# Mutating a nanobody against a carrier domain-containing protein

The target was a carrier domain-containing protein from Betaproteobacteria.

Target sequence: MKNLAKQIIDEAIDEINADQDASGQIDKSSDTPLLSASSNVDSLALVRLLIAVERLVEEKTGKSVVVVDESAFESEQSPFTTVGALERHIETLLA

Starting nanobody, numbered sequentially along the chain: QVQLQESGGGLVQAGGSLRLSCAASGTSLGLFTVGWYRQAPGKERELVAGISDRGNIYYADSVKGRFTISRDNAKNTVYLQMNSLKPEDTAVYYCAVIDINIDGNGRLRSYWGQGTQVTVSS

Computed backbone of the complex, before any changes:
């Protein structure tokens, strides 16, 4: 279980990167910015990444999760600011 | 208040064409990432095509070469031209605007239309 969220995110990043030029590549490091002022990730690429994560979660676990949902963000801490934040969010959805 | 209205759906024979429109009020579509999604009965919602605020375009592999997304900022409308339609394209098609708030707490908000039915008969 502890590596499954990382496996899912790594696979999703690979899928998005296959369609991106060099300047749009998403690094798999936990510190990599996603939805933040320091990020160069295009908003469409981010949406595509989140959708790929939803699909991969279902493929690997049978659970249907919704990651792109405005109601999911009532907390102060966004799960989308970095790769690491997203990983932790997916871990909670899988638990 | 952002409002989205899809139109252009209907019944069409396989091999035919339809053009979907997504007209917006209460905002300018050129400022946002806009996507066309579809959902067939019993299936999850799928992103079919998208156009970013910077003009970058994406197509799902299942529609690449057959569908074309475009934006007309003067009409505040995004289009999806669907050619060479197949029965597996049958679904409700939704237009969605994705609003990304980077200055605040990194929130991601989406606004959706009501959907337009596309039915492709064999």
């Amino acid at each position: 279980m502890k590596n499954l969220a990382k496996q899912i995110i790594d696979e999703a990043i690979d899928e998005i990167n296959a369609d991106q030029d060099a300047s749009g590549q998403i690094d798999k490091s936990s510190d990599t910015p996603l939805l933040s002022a320091s990020s160069n990730v295009d908003s469409l690429a981010l949406v595509r990444l989140l959708i790929a994560v939803e699909r991969l979660v279902e493929e690997k676990t049978g659970k249907s999760v919704v990651v792109v949902d405005e109601s999911a963000f009532e907390s102060e801490q966004s799960p989308f600011t970095t790769v690491g934040a997203l990983e932790r969010h997916i871990e909670t959805l899988l638990a | 208040q952002v409002q989205l209205q899809e139109s252009g759906g209907g019944l069409v024979q396989a091999g035919g064409s339809l053009r979907l429109s997504c007209a917006a009020s209460g905002t300018s579509l050129g400022l946002f990432t806009v996507g066309w999604y579809r959902q067939a009965p019993g299936k999850e919602r799928e992103l079919v095509a998208g156009i970013s605020d910077r003009g970058n375009i994406y197509y799902a592999d299942s529609v690449k070469g057959r569908f074309t997304i475009s934006r007309d900022n003067a009409k505040n409308t995004v289009y999806l031209q669907m050619n060479s339609l197949k029965p597996e394209d049958t679904a409700v098609y939704y237009c969605a605007v994705i609003d990304i708030n980077i200055d605040g707490n990194g929130r991601l908000r989406s606004y959706w239309g009501q959907g337009t039915q596309v039915t492709v008969s064999s």

Every structure and outcome below was computed rather than measured, with each effect judged by comparing predicted interfaces.

## 1. Positions 52, 58 and 109

Ser52 to Ala, Tyr58 to Arg and Arg109 to Asp, applied to the starting binder, yielded a looser predicted binder. In CDR2, Ser52 had grazed target Asp42, Ser43 and Leu44, while Tyr58 had rested against target Leu44 and Arg48. Arg109, in CDR3, had no steady partner. The variant could not be placed reliably, though an arginine facing target Arg48 might have been repelled. The starting design remained the template, the best design so far.

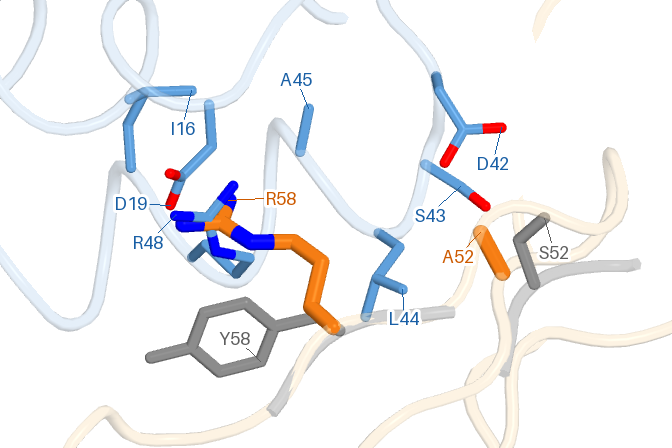
Tyr58 to Arg and Ser52 to Ala, overlaid on the earlier pose near target Asp42, Leu44 and Arg48, with old side chains gray, new ones orange and target residues blue. Throughout, dashed lines are the polar contacts of just the one model drawn; only those that persist from model to model count as bonds in the text.

## 2. Positions 33 and 107

It seemed from the prediction that the variant with Thr33 to Ile and Arg107 to Ser bound less strongly than the template. Thr33, in CDR1, had hydrogen-bonded to target Ser43 and touched target Leu44, and Arg107, in CDR3, had leaned on target Phe73. Isoleucine added bulk and serine removed it, but without a dependable pose neither could be blamed.

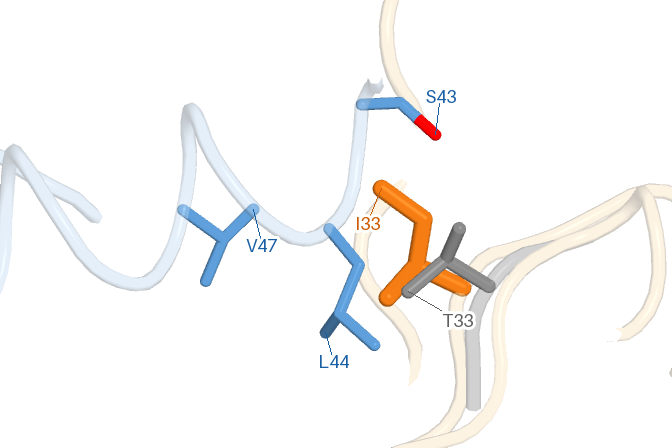
Thr33 to Ile beside target Ser43, Leu44 and Val47.

## 3. Positions 106 and 107

According to the prediction, Gly106 to Thr and Arg107 to Val made the binder no better or worse at holding the target. Thr106 exchanged glycine's backbone hydrogen bond to target Ser78 for contact with target Leu35, while the short Val107 only brushed target Leu35 and Phe73. Binder Arg54 also settled against target Asp42. Gains and losses may have cancelled, and the template stayed.

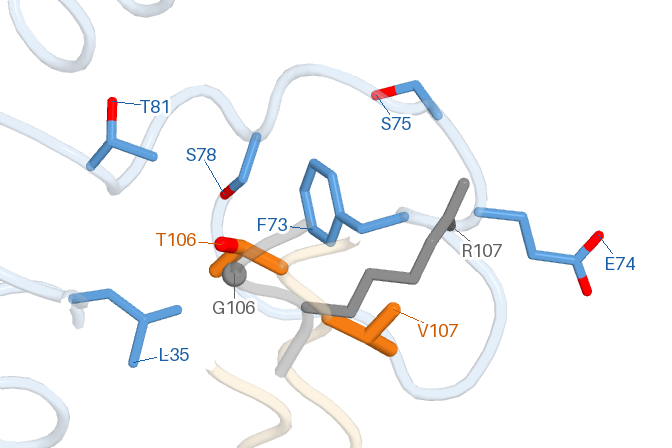
Gly106 to Thr and Arg107 to Val near target Leu35, Phe73 and Ser78.

## 4. Positions 58, 105 and 107

The predicted effect of Tyr58 to Ser, Asn105 to Ser and Arg107 to Asn on binding was a reduction. Asn105, in CDR3, had only skimmed target Ser78, but the other mutations shortened side chains that had covered target Leu44, Arg48 and Phe73. Losing that cover was a plausible cause, although no trustworthy pose emerged.

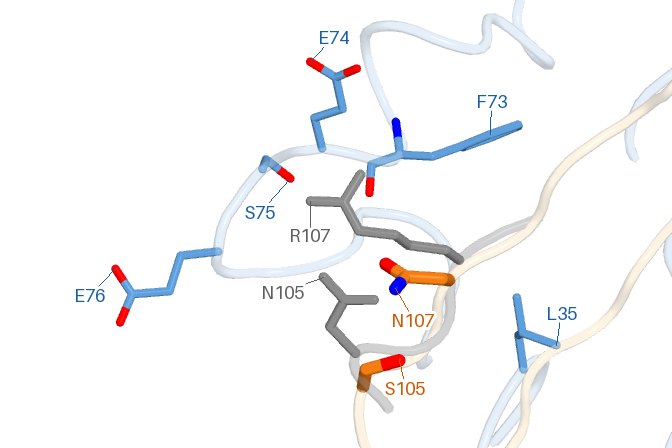
Arg107 to Asn and Asn105 to Ser near target Leu35, Phe73 and Ser75.

## 5. Positions 33 and 58

Thr33 to Arg and Tyr58 to Phe yielded a binder predicted to be looser than the template. Phenylalanine retained the ring that had lain against target Leu44 and Arg48, losing only the hydroxyl. Arginine was the more drastic change, bringing a long, charged chain to where threonine had met target Ser43 and Leu44. Crowding there was possible, but the binder's placement was too uncertain to tell.

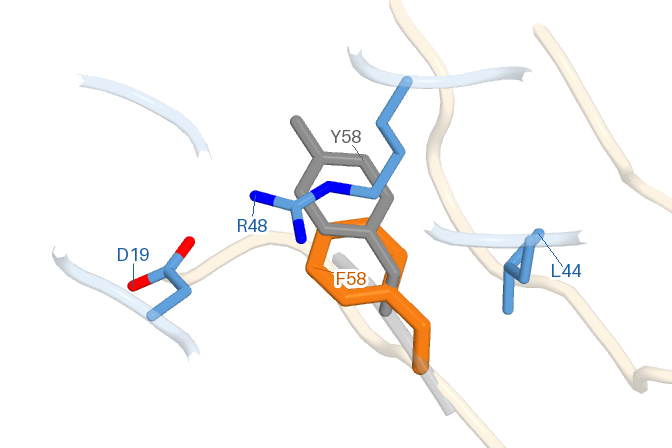
Tyr58 to Phe beside target Leu44 and Arg48.

## 6. Positions 54, 56 and 106

The variant with Arg54 to Lys, Asn56 to Val and Gly106 to His was modelled as binding about as strongly as the template. In CDR2, Lys54 stayed at the fringe of target Asp42, and Val56 replaced a hydrogen bond to that residue with simple packing. His106 kept the bond to target Ser78, which used the binder's backbone and needed no particular side chain. Binder Ile102 gained contact with target Leu35. The mutations were not kept.

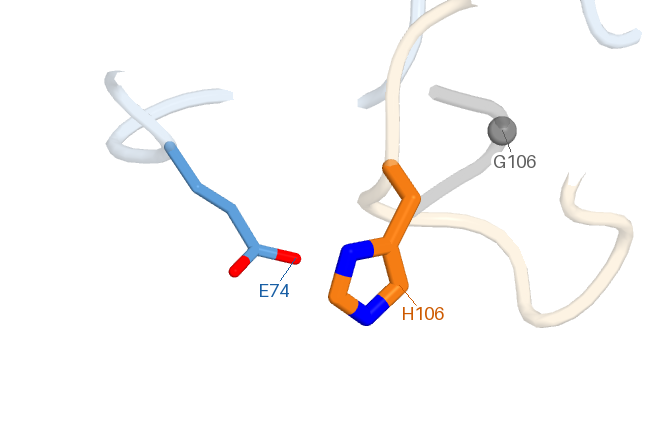
Gly106 to His near target Glu74, with the old binder overlaid on the new pose.

## 7. Positions 107 and 110

In the prediction, Arg107 to Phe and Ser110 to Lys left the binder's hold much as it was. Phe107 preserved the contact with target Phe73 and added target Ala72, suggesting that this spot did not require a positive charge. Ser110, in CDR3, had grazed target Glu70, but lysine found no lasting partner despite that nearby acid. The template was unchanged.

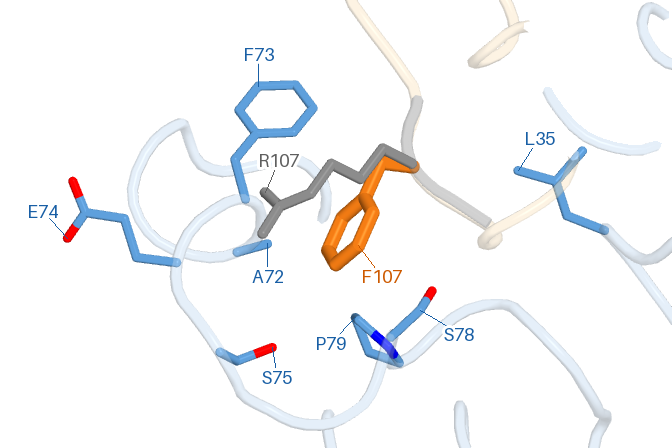
Arg107 to Phe beside target Ala72 and Phe73.

## 8. Positions 99 and 100

The computed effect of Asp99 to Glu and Ile100 to Met, both in CDR3, was an improvement in binding. Neither acid at position 99 engaged the target steadily. Met100 kept isoleucine's contacts with target Leu35 and Ser43 and also reached Leu46 on the target helix. Its longer, flexible chain may have fitted this hydrophobic patch better, although it was not tested alone. This variant became the template.

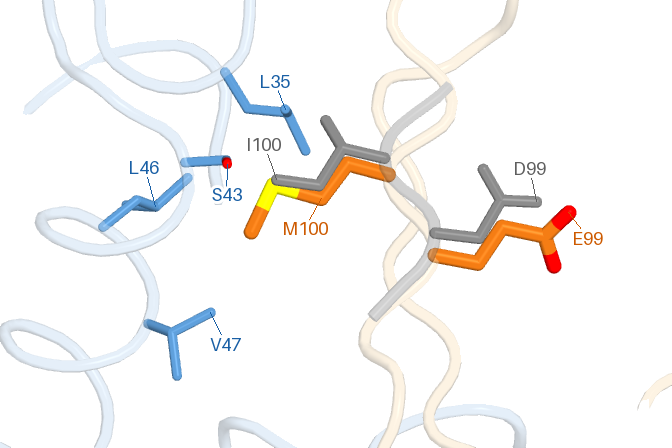
Ile100 to Met and Asp99 to Glu near target Leu35, Ser43 and Leu46.

## 9. Positions 52, 56 and 108

Ser52 to Tyr, Asn56 to Lys and Leu108 to Val, applied to the new template, yielded a far looser predicted binder. Ser52 and Asn56 had both hydrogen-bonded to target Asp42. Leu108, in CDR3, had nestled against target Leu35, Glu70 and Phe80, with a backbone bond to Glu70. No reliable pose remained, but a bulky ring in CDR2 and a shorter chain in CDR3 could have disturbed both areas at once.

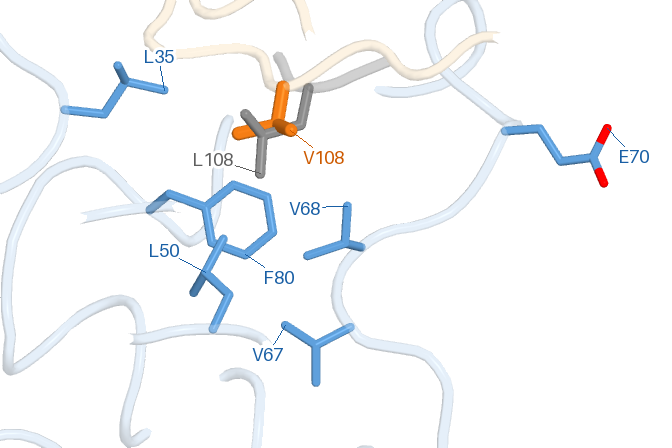
Leu108 to Val among target Leu35, Glu70 and Phe80.

## 10. Positions 33, 56 and 102

The variant with Thr33 to Ser, Asn56 to Glu and Ile102 to Val appeared, by prediction, to bind less strongly than the template. Serine and valine each trimmed a carbon from side chains that had touched target Leu44 and Leu35, respectively. Glutamate put a negative charge where asparagine had bonded to target Asp42. Repulsion was a reasonable guess, though the pose was unresolved.

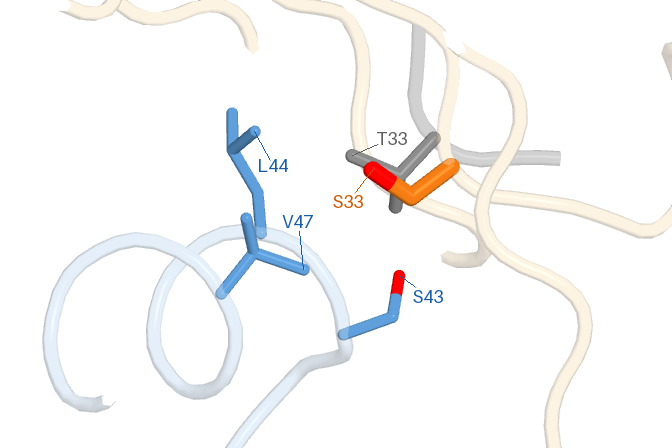
Thr33 to Ser beside target Ser43, Leu44 and Val47.

## 11. Positions 50 and 54

According to the prediction, Gly50 to Arg and Arg54 to Ile made the binder worse at holding the target. Both CDR2 residues had made only glancing contact, Gly50 with target Leu44 and Arg54 with the target stretch from Ser39 to Asp42. Glycine's site may have lacked room for arginine, but there was no convincing pose to confirm it.

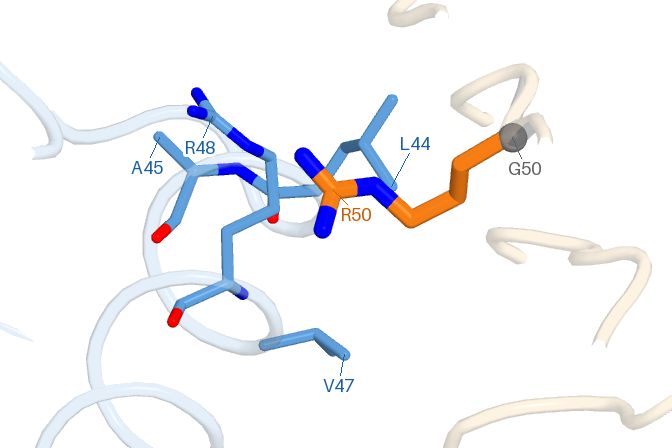
Gly50 to Arg, overlaid on the earlier pose near target Leu44, Val47 and Arg48.

## 12. Positions 33, 98 and 107

The predicted effect of Thr33 to Val, Ile98 to Tyr and Arg107 to Asn on binding was an improvement. Valine, shaped like threonine but nonpolar, gave up the hydrogen bond to target Ser43 and fitted against Ser43, Leu44 and Val47 on the target helix. Tyr98, in CDR3, maintained contact with target Val47.

Asn107 lost arginine's salt bridge with target Glu74, but hydrogen-bonded to target Ser78 and the backbone of target Ala72, and tucked against target Phe73 and Phe80. Elsewhere, binder Arg109 reached target Phe73, and binder Asp53 drew away from the like-charged target Asp42. Binder Ser52 lost its bond to that aspartate, and Met100 left target Leu46.

Asn107 had also appeared in the unsuccessful variant 4, so the accompanying residues evidently mattered. All three mutations entered the template.

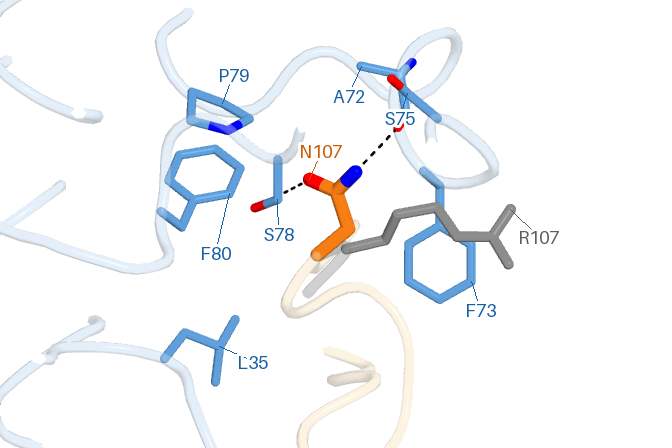
Arg107 to Asn among target Ala72, Phe73, Ser78 and Phe80.

## 13. Positions 56 and 107

Asn56 to Lys and Asn107 to Trp yielded a looser binder in the model. Lys56 still touched target Asp42, but lost the hydrogen bond and formed no salt bridge. Trp107 retained only target Phe73, giving up asparagine's hydrogen bonds. Binder Tyr98 gained target Val68, while framework Leu47 lost target Ile51. The larger side chains apparently did not make up for the missing polar contacts.

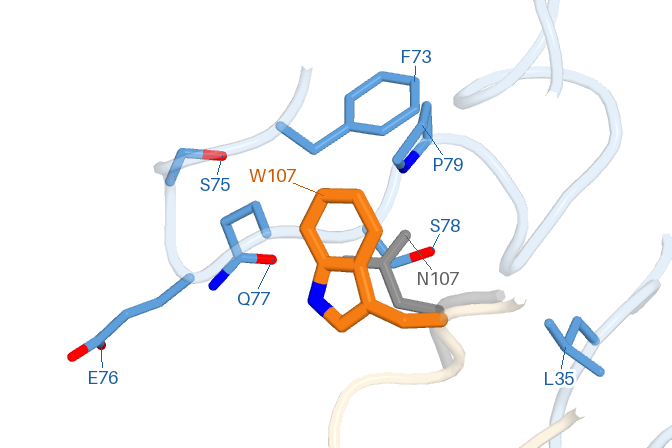
Asn107 to Trp near target Phe73, Ser75 and Ser78.

## 14. Positions 33 and 106

It seemed from the model that the variant with Val33 to Leu and Gly106 to Ala bound less strongly than the template. Leu33 met the same target residues as valine, and Ala106 kept the backbone bond to target Ser78 while adding target Leu35. The losses lay nearby: binder Asn107 loosened from target Ser78, and binder Leu108 from target Leu35 and Leu50. The added bulk may have shifted CDR3.

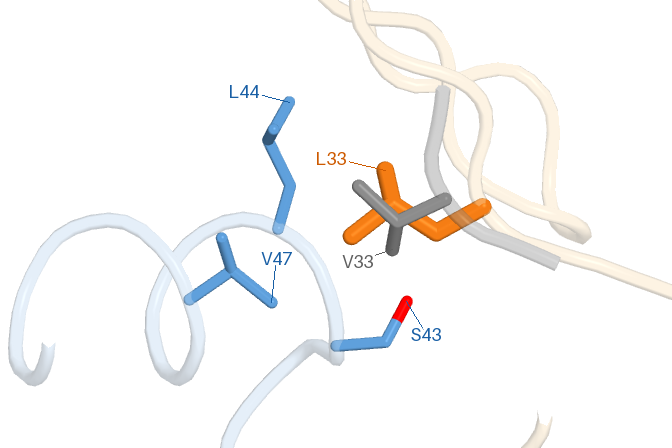
Val33 to Leu against target Ser43, Leu44 and Val47.

## 15. Positions 50, 58 and 101

According to the prediction, Gly50 to Ser, Tyr58 to Asn and Asn101 to Val made the binder much worse at holding the target. Ser50, like glycine, only brushed target Leu44, and Val101 lost a faint CDR3 contact with target Phe73. Asn58 hydrogen-bonded to target Arg48 but no longer covered target Leu44. Packing also weakened between binder Asn56 and target Asp42, and between binder Asn107 and target Phe73 and Ser78. The new bond was probably poor compensation for these losses.

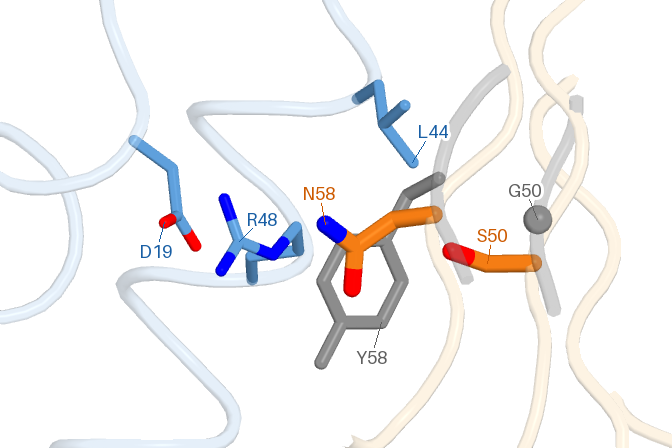
Tyr58 to Asn and Gly50 to Ser near target Leu44 and Arg48.

## 16. Positions 102 and 105

The modelled effect of Ile102 to Val and Asn105 to Ser was a reduction in binding. Ile102 had spanned target loop residues Leu35, Ser36 and Ala37; valine lost the packing with Ala37 but bonded to its backbone. Ser105 could not reproduce asparagine's hydrogen bonds to the backbone of target Phe73 and Ser75. Binder Tyr98 gained target Val68, but Leu108 lost both it and target Leu50, and Asn107 loosened from target Ser78. Together, the shorter residues may have unsettled CDR3.

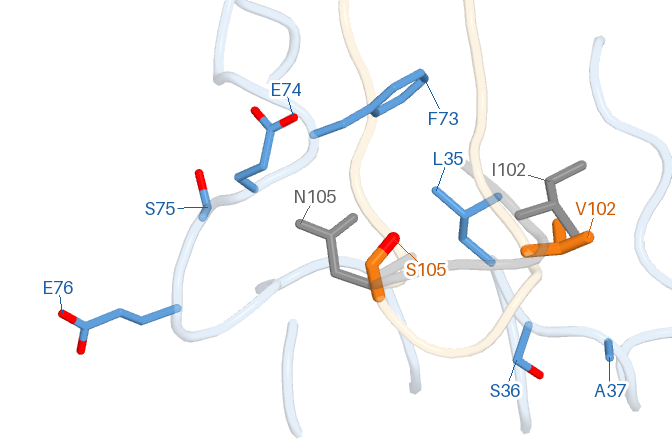
Ile102 to Val and Asn105 to Ser near target Leu35, Ala37, Phe73 and Ser75.

## 17. Positions 103 and 105

Asp103 to Phe and Asn105 to Gly yielded a binder predicted to be equivalent to the template. Asp103, in CDR3, had hardly reached target Ala37, and phenylalanine found no steady partner. Gly105 replaced asparagine's bonds with a backbone bond to target Ser78, suggesting that the side chain was dispensable here. Binder Tyr98 gained target Val68, while binder Leu47, Asn107 and Leu108 each lost some packing. The template stayed.

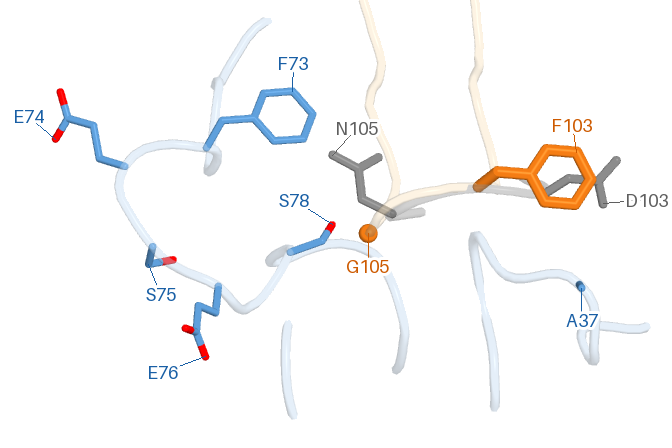
Asn105 to Gly and Asp103 to Phe near target Ala37, Phe73, Ser75 and Ser78.

## 18. Positions 108 and 110

The variant with Leu108 to Ile and Ser110 to Leu was predicted to bind more strongly than the template. Ile108 held target Leu35, Val68 and Phe80 but released target Leu50. Whereas serine had only grazed target Val68, Leu110 lay against Val68 and Asp69 and formed a backbone-to-backbone hydrogen bond with the latter. Binder Tyr98 also reached target Val68, and Asn107 shifted its packing from target Ser78 to Ala72. Hydrophobic cover around target Val68 plausibly outweighed the renewed approach of binder Asp53 to target Asp42. Both mutations were carried forward.

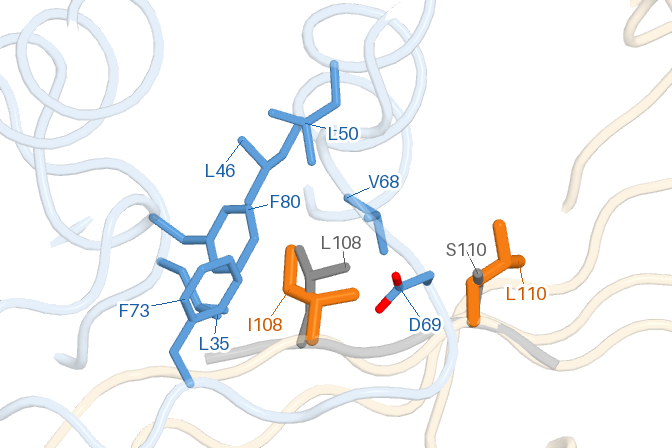
Leu108 to Ile and Ser110 to Leu near target Leu35, Val68, Asp69 and Phe80.

## 19. Positions 58, 100 and 107

According to the prediction, Tyr58 to Met, Met100 to Leu and Asn107 to Gln made the binder worse at holding the target. Met58 and Leu100 kept their predecessors' partners. The longer Gln107 still touched target Phe73 but lost the bond to its backbone and the contact with target Ala72. Binder Tyr98 and Leu110 also left target Val68, and Leu110's bond to target Asp69 disappeared. Even these conservative mutations may have displaced CDR3, and they were discarded.

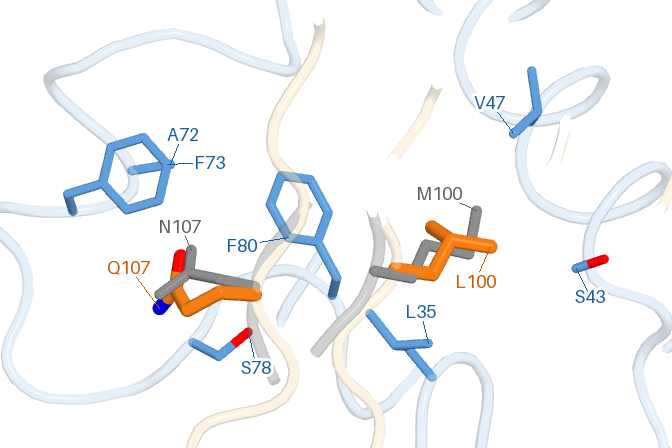
Asn107 to Gln and Met100 to Leu near target Leu35, Ser43, Ala72 and Phe73.

## The best design

Variant 18 was the best overall, carrying Thr33 to Val, Ile98 to Tyr, Asp99 to Glu, Ile100 to Met, Arg107 to Asn, Leu108 to Ile and Ser110 to Leu. Its predicted binding was far better than the starting design's, though its modelled interface was only moderately certain.

Final sequence: QVQLQESGGGLVQAGGSLRLSCAASGTSLGLFVVGWYRQAPGKERELVAGISDRGNIYYADSVKGRFTISRDNAKNTVYLQMNSLKPEDTAVYYCAVYEMNIDGNGNIRLYWGQGTQVTVSS

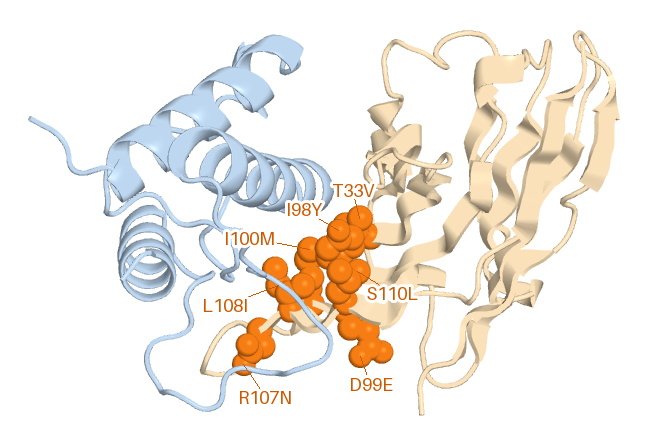
The final complex, with the target pale blue, the binder pale orange and side chains that differ from the start as orange spheres.

## What this target wanted from a binder

Because mutations always came in groups, these preferences were inferences. Against the target helix, the predictions favored compact, nonpolar Val33 facing target Ser43, Leu44 and Val47, with Tyr58 covering target Leu44 and Arg48 and Tyr98 spanning target Val47 and Val68. Framework Tyr37 and Leu47 covered target Ile51.

In CDR3, they favored hydrophobic Met100, Ile102 and Ile108 around target Leu35, and Leu110 against target Val68. Short polar side chains suited the places with hydrogen bonds on offer: Asn56 beside target Asp42, and Asn107 beside the backbone of target Phe73. The binder's backbone at positions 105 and 106 held target Ser78.

The predictions argued against groups of mutations that replaced Tyr58, enlarged Gly50 or Val33, shortened Ile102, put a charge at position 56 or lengthened Asn107. They favored preserving the fit of the whole CDR3 loop, since a new contact at a mutated residue often came with losses among its neighbours.